Student: The target is an archaeal protein with a MIP18 family-like domain.

Target sequence: MSQDLQLTRRQIFDELTKIVDPEIGVSIMELELIDKVDIDKGKVNVDLHLTSPFCPAVFGFKIAQDVRDNIFKVDGIKDVKVNVSNHFMAEAINKQVNESKKPSEQKEEKQEAKNENKKQAED

Starting minibinder: SDDDDEEFMAFLLELMEEVMARYRMMQELAKSVSDPGYKRVIERKLRRYYEMMVELFVMYLRARRRRSQ

Where do they meet?

Tutor: The binder's two helices cover a greasy patch formed by the target's P56, A57, V58, F59 and F61. Around it lie the target's P22, E23, K62 and Q65, and a helix bearing K95 and Q96. All structures and binding effects here are computed from modelled interfaces, not measured.

Student: Each mutant carries binder swaps and is compared with the reference, the best design so far. Take E18M/R22K. E18 rests on the target's P56 and A57 and hydrogen-bonds to the backbone of A57 and V58. R22 pairs with target E23 and lies against P56 and F59.

Tutor: Predicted binding is greatly reduced, and no reliable pose emerges. Methionine cannot replace glutamate's hydrogen bonds, a plausible cause, though the lysine may contribute.

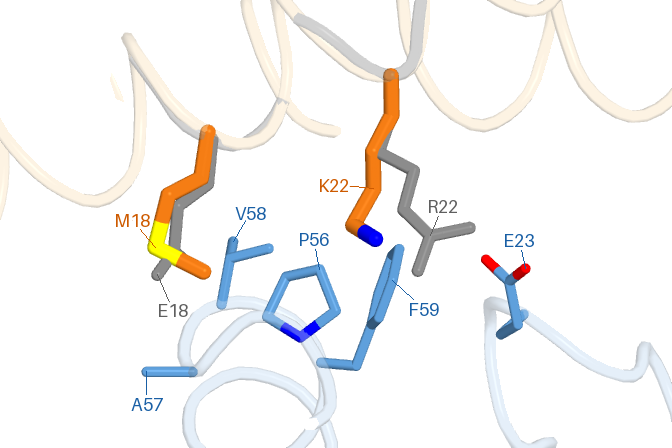
E18M/R22K near target E23 and P56 to F59, with old side chains gray, new ones orange and target residues blue. Throughout, dashed lines are the polar contacts of just the one model drawn; the text follows the consensus of the predictions, so the two can differ.

Student: What about R65W? R65 has no lasting contact with the target.

Tutor: Predicted binding is unchanged. Tryptophan finds no steady partner either, so its large ring apparently has nothing to offer here.

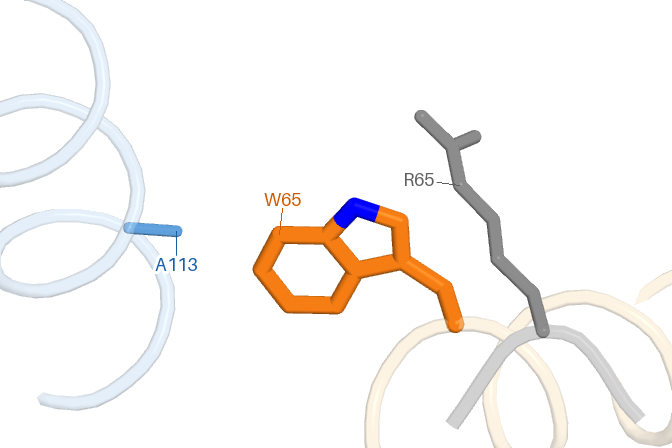
R65W with target A113.

Student: In R48Y/Y49F, R48 hydrogen-bonds to the backbone of target P22, while Y49 bonds to target E23 and leans on F59.

Tutor: Predicted affinity stays about level. The new tyrosine lies against P22 and the phenylalanine keeps F59, although binder M52 and L56 lose some packing. The two hydrogen bonds seem dispensable when rings fill these positions.

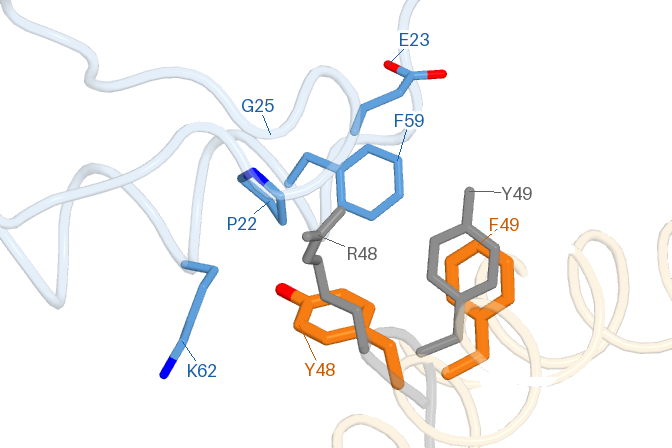
R48Y/Y49F near target P22, E23 and F59.

Student: And R22S/R64A? R22 has its salt bridge to target E23 and touches P56 and F59; R64 has no regular partner.

Tutor: The mutant is predicted to bind about as tightly. Neither new residue holds a contact, and binder M52 and L56 again lose some packing. That salt bridge therefore looks nonessential.

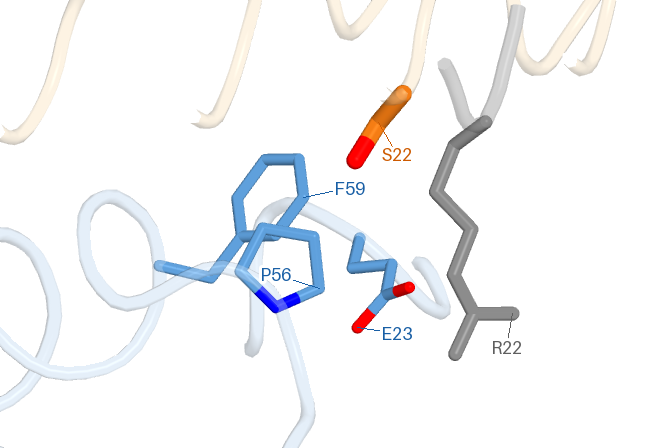
R22S near target E23, P56 and F59.

Student: M52Q/E55R changes M52, nestled among the target's P22, V58, F59 and K62, and E55, which pairs with K62.

Tutor: Predicted binding is essentially unchanged, but the binder adopts a different pose, where neither new residue steadily touches the target. That says little about whether the original pose tolerates these swaps.

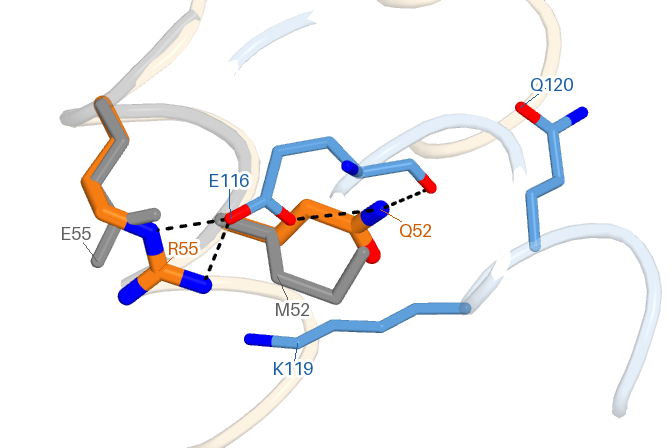
M52Q/E55R in the mutant's pose, with target E116, K119 and Q120.

Student: How does E7G/Y49K fare? E7 forms a salt bridge with target K95, and Y49 contacts target E23 and F59.

Tutor: Predicted affinity is lower, with no dependable pose. Glycine removes a charge pair and tends to loosen helices, while lysine removes the ring beside F59. Either could be responsible.

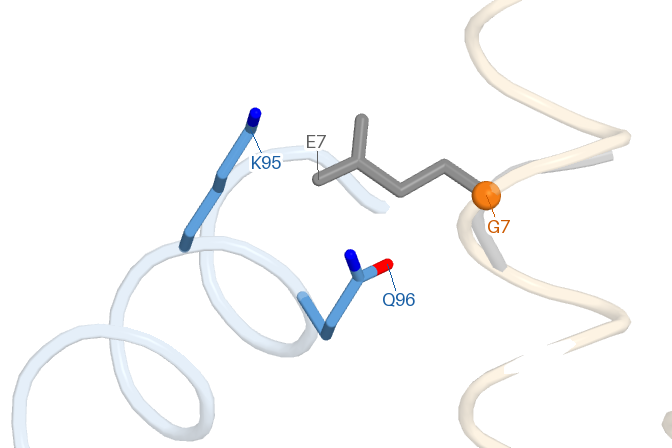
E7G near target K95 and Q96.

Student: What does R62L do? R62 makes no consistent target contact.

Tutor: It is predicted to bind much more tightly and becomes the reference. Leucine settles against E109 and K110, on a helix near the target's C-terminus. Binder R65 now touches that helix's A113 and forms salt bridges with E112 and E116. Leucine probably suits the hydrocarbon stems of the charged target side chains, bringing a second surface into play.

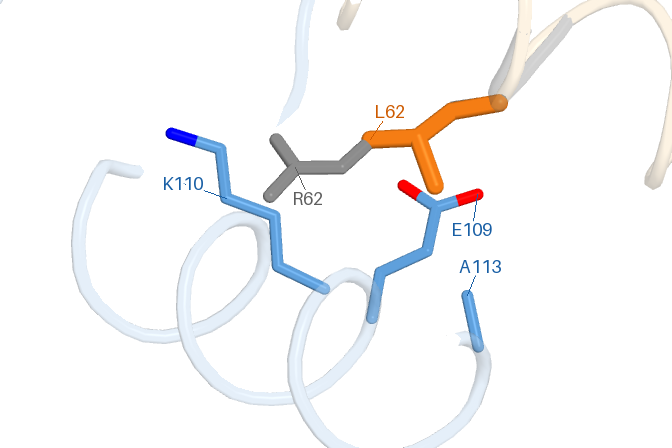
R62L with target E109, K110 and A113.

Student: Now F8Y, where the phenylalanine rests on target Q96.

Tutor: This is expected to reduce affinity. Tyrosine still rests on Q96, but binder M59 loses its contact with target Q65. The added hydroxyl gains no hydrogen bond; beyond that, the contacts offer little explanation.

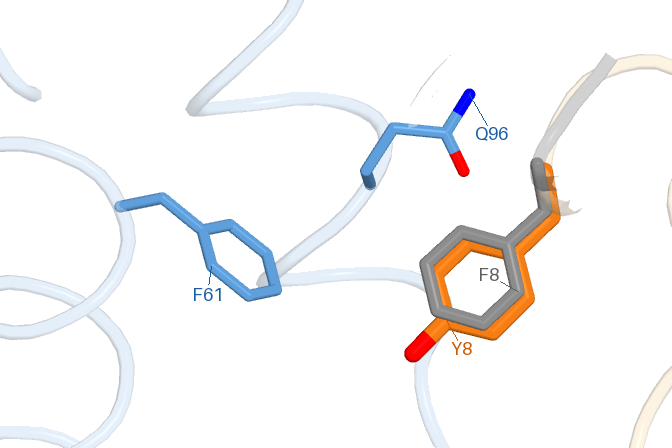
F8Y near target F61 and Q96.

Student: What about R65W on this reference, where R65 engages the target's E112, A113 and E116?

Tutor: Predicted binding is about the same, so arginine stays. Tryptophan spreads over the target's E109, E112, A113 and E116 and hydrogen-bonds to E116, as does binder Q69. These gains appear to offset the lost salt bridges.

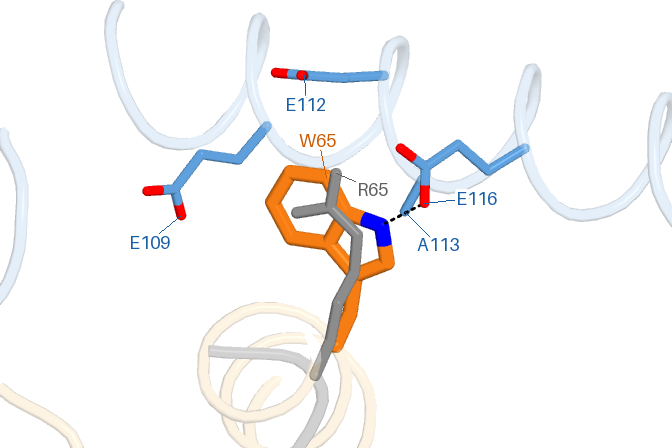
R65W with target E109, E112, A113 and E116.

Student: E7L replaces the glutamate paired with target K95.

Tutor: Predicted affinity is far lower. Leucine only grazes target Q96, and a new contact between binder R66 and target K101 does not compensate. As a lone swap, this suggests the charge pair matters, consistent with the earlier glycine mutant.

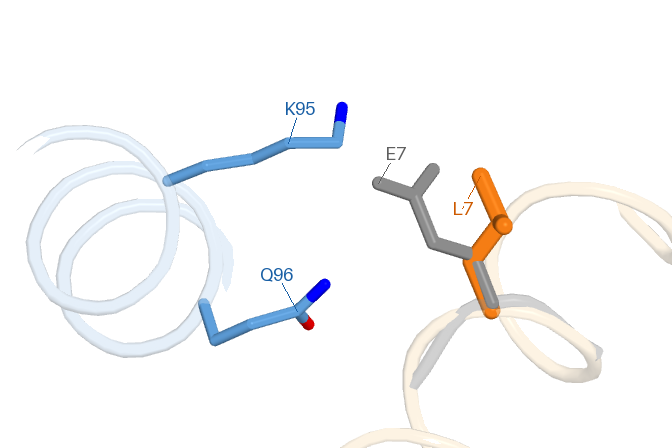
E7L near target K95 and Q96.

Student: Consider F11Y/R65A. F11 sits among the target's F61, M89, A92, I93 and Q96, and R65 bridges to target E112 and E116.

Tutor: Predicted binding is sharply reduced, and the pose is uncertain. A hydroxyl may be costly in that mostly nonpolar pocket, while alanine can supply neither arginine's charge nor tryptophan's surface. The two effects cannot be separated.

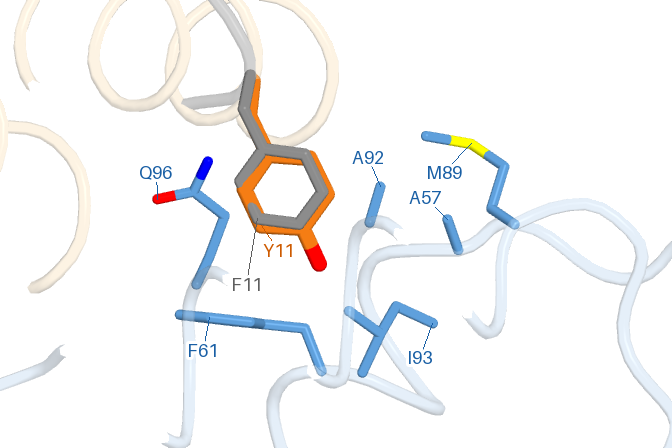
F11Y among target F61, M89, A92, I93 and Q96.

Student: In E18D/L56I, E18 holds the backbone of target A57 and V58, and L56 touches target F61.

Tutor: The mutant is predicted to bind more weakly. Aspartate bonds only to A57, and isoleucine touches V58 instead of F61. Binder R22 and K45 lose target E23, binder E14 and L15 meet target M89, and binder E7 nears the like-charged target E99. The shorter acid may pull the binder out of register, though isoleucine could share the blame.

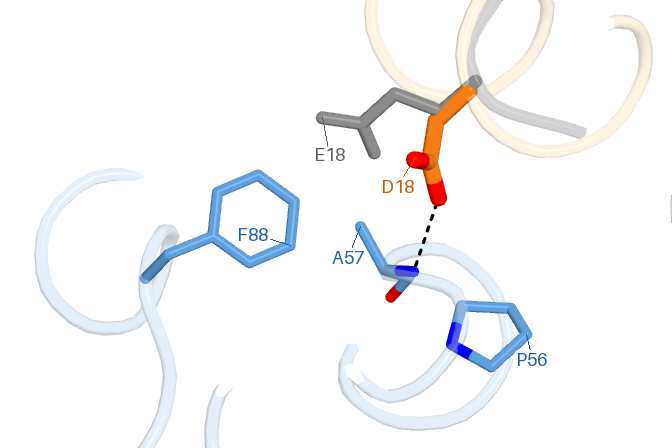
E18D with target P56, A57 and F88.

Student: And E18A/Y49V? Besides that same glutamate, it changes the tyrosine contacting target E23 and F59.

Tutor: Predicted affinity is much lower, and the model finds no convincing pose. Alanine has no side chain capable of those backbone bonds, and valine is much smaller than the ring it replaces. Both losses may count.

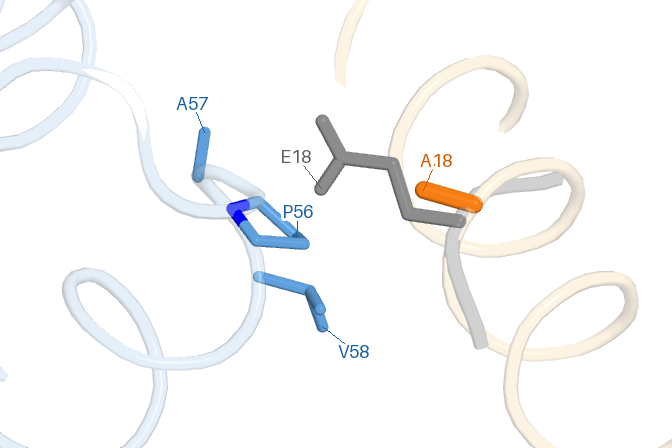
E18A near target P56, A57 and V58.

Student: F8M/E55M alters F8, against target Q96, and E55, paired with target K62.

Tutor: This is expected to reduce affinity greatly. M8 still touches Q96 and M55 lies against target F61 and K62, but the salt bridge is gone and binder R48 leaves target P22. Greasy contact may be a poor substitute for the charge pair, although the swap at position 8 could also hurt.

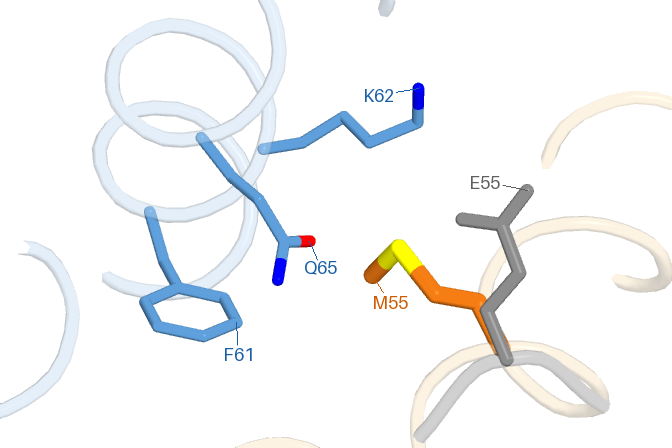
E55M near target F61, K62 and Q65.

Student: What happens with M52A? The methionine touches the target's P22, V58, F59 and K62.

Tutor: Predicted binding is roughly unchanged. Alanine keeps only V58, and the interface rearranges. Binder R22 trades target E23 and F59 for the backbone of F54, binder E18 loses one backbone bond, and binder L15 and Y49 reach target M89 and P56, respectively. Those gains may make up for the missing bulk.

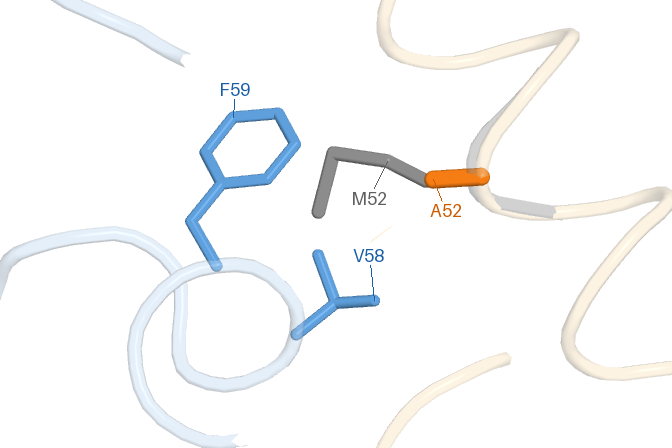
M52A with target V58 and F59.

Student: Then F8R/R65W? F8 rests on target Q96, and R65 contacts target E112, A113 and E116.

Tutor: Predicted binding is improved, and this becomes the reference. R8 still lies along Q96 but adds hydrogen bonds to its side chain and backbone and to target S100. W65 and binder Q69 engage the target's C-terminal helix as in the previous tryptophan mutant. Since R65W alone made no difference there, the gain probably comes from arginine, whose long, flexible side chain reaches partners that tyrosine and methionine did not bond to.

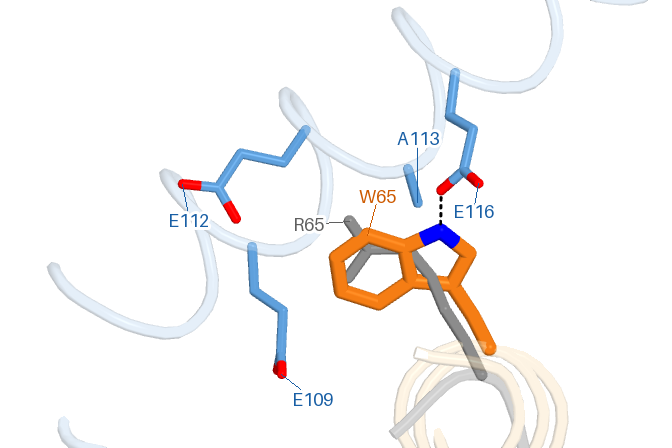
R65W with target E109, E112, A113 and E116.

Student: R8I/E18D changes R8, bonded to target Q96 and S100, and E18, bonded to the backbone of target A57 and V58.

Tutor: It is predicted to bind far more weakly. Isoleucine merely brushes Q96, and aspartate again bonds only to A57. The same shift toward target M89 and away from E23 recurs, which points to aspartate as its source. Losing arginine's hydrogen bonds likely adds to the cost.

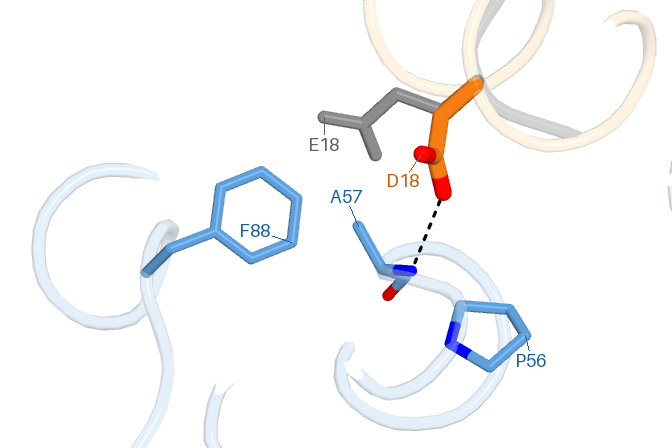
E18D beside target P56, A57 and F88.

Student: What of R22S/M59Q? R22 pairs with target E23 and touches F59, while M59 lies against target F61 and Q65.

Tutor: Predicted affinity is higher, and both swaps enter the reference. Serine only skims target P56 and F59, while glutamine hydrogen-bonds to Q65. Binder L12 also gains target F61, and binder L62 gains target Q106. An amide plausibly suits Q65, and a mutant containing R22S was neutral earlier, but neither swap appears alone, so the credit is uncertain.

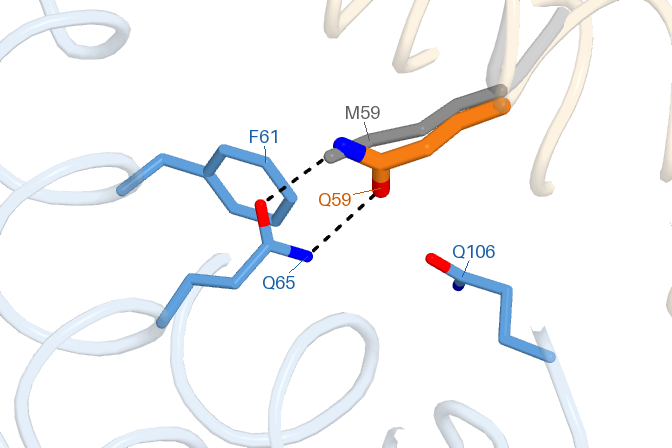
M59Q with target F61, Q65 and Q106.

Student: Which design is best overall?

Tutor: That one, carrying F8R/R22S/M59Q/R62L/R65W. It is predicted to bind much more tightly than the starting design, with a confidently modelled interface.

Its sequence: SDDDDEERMAFLLELMEEVMASYRMMQELAKSVSDPGYKRVIERKLRRYYEMMVELFVQYLLARWRRSQ

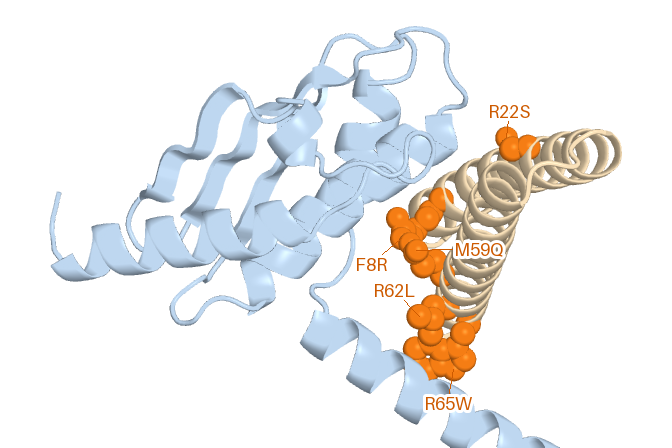
The final complex, with the target pale blue, the binder pale orange and side chains that differ from the start as orange spheres.

Student: So what does this target want from a binder?

Tutor: The predictions favor a nonpolar core, with binder F11 in the pocket by target F61 and I93, and binder L12, L15, V19 and L56 covering target V58 and F61. Binder position 49 seems to want an aromatic ring against target F59.

Around that core, they favor polar side chains with the right reach: binder E7 for target K95, R8 for Q96 and S100, E18 for the backbone of A57 and V58, E55 for K62, and perhaps Q59 for Q65. Against the target's C-terminal helix, they favor leucine at binder position 62, with either arginine or tryptophan at 65. Binder positions 22 and 52 tolerate small residues.

They argue against leucine at binder position 7 and tyrosine at 8. With less certainty, because those swaps came in pairs, they also disfavor shortening or neutralizing E18, making position 55 greasy, and adding a hydroxyl to F11.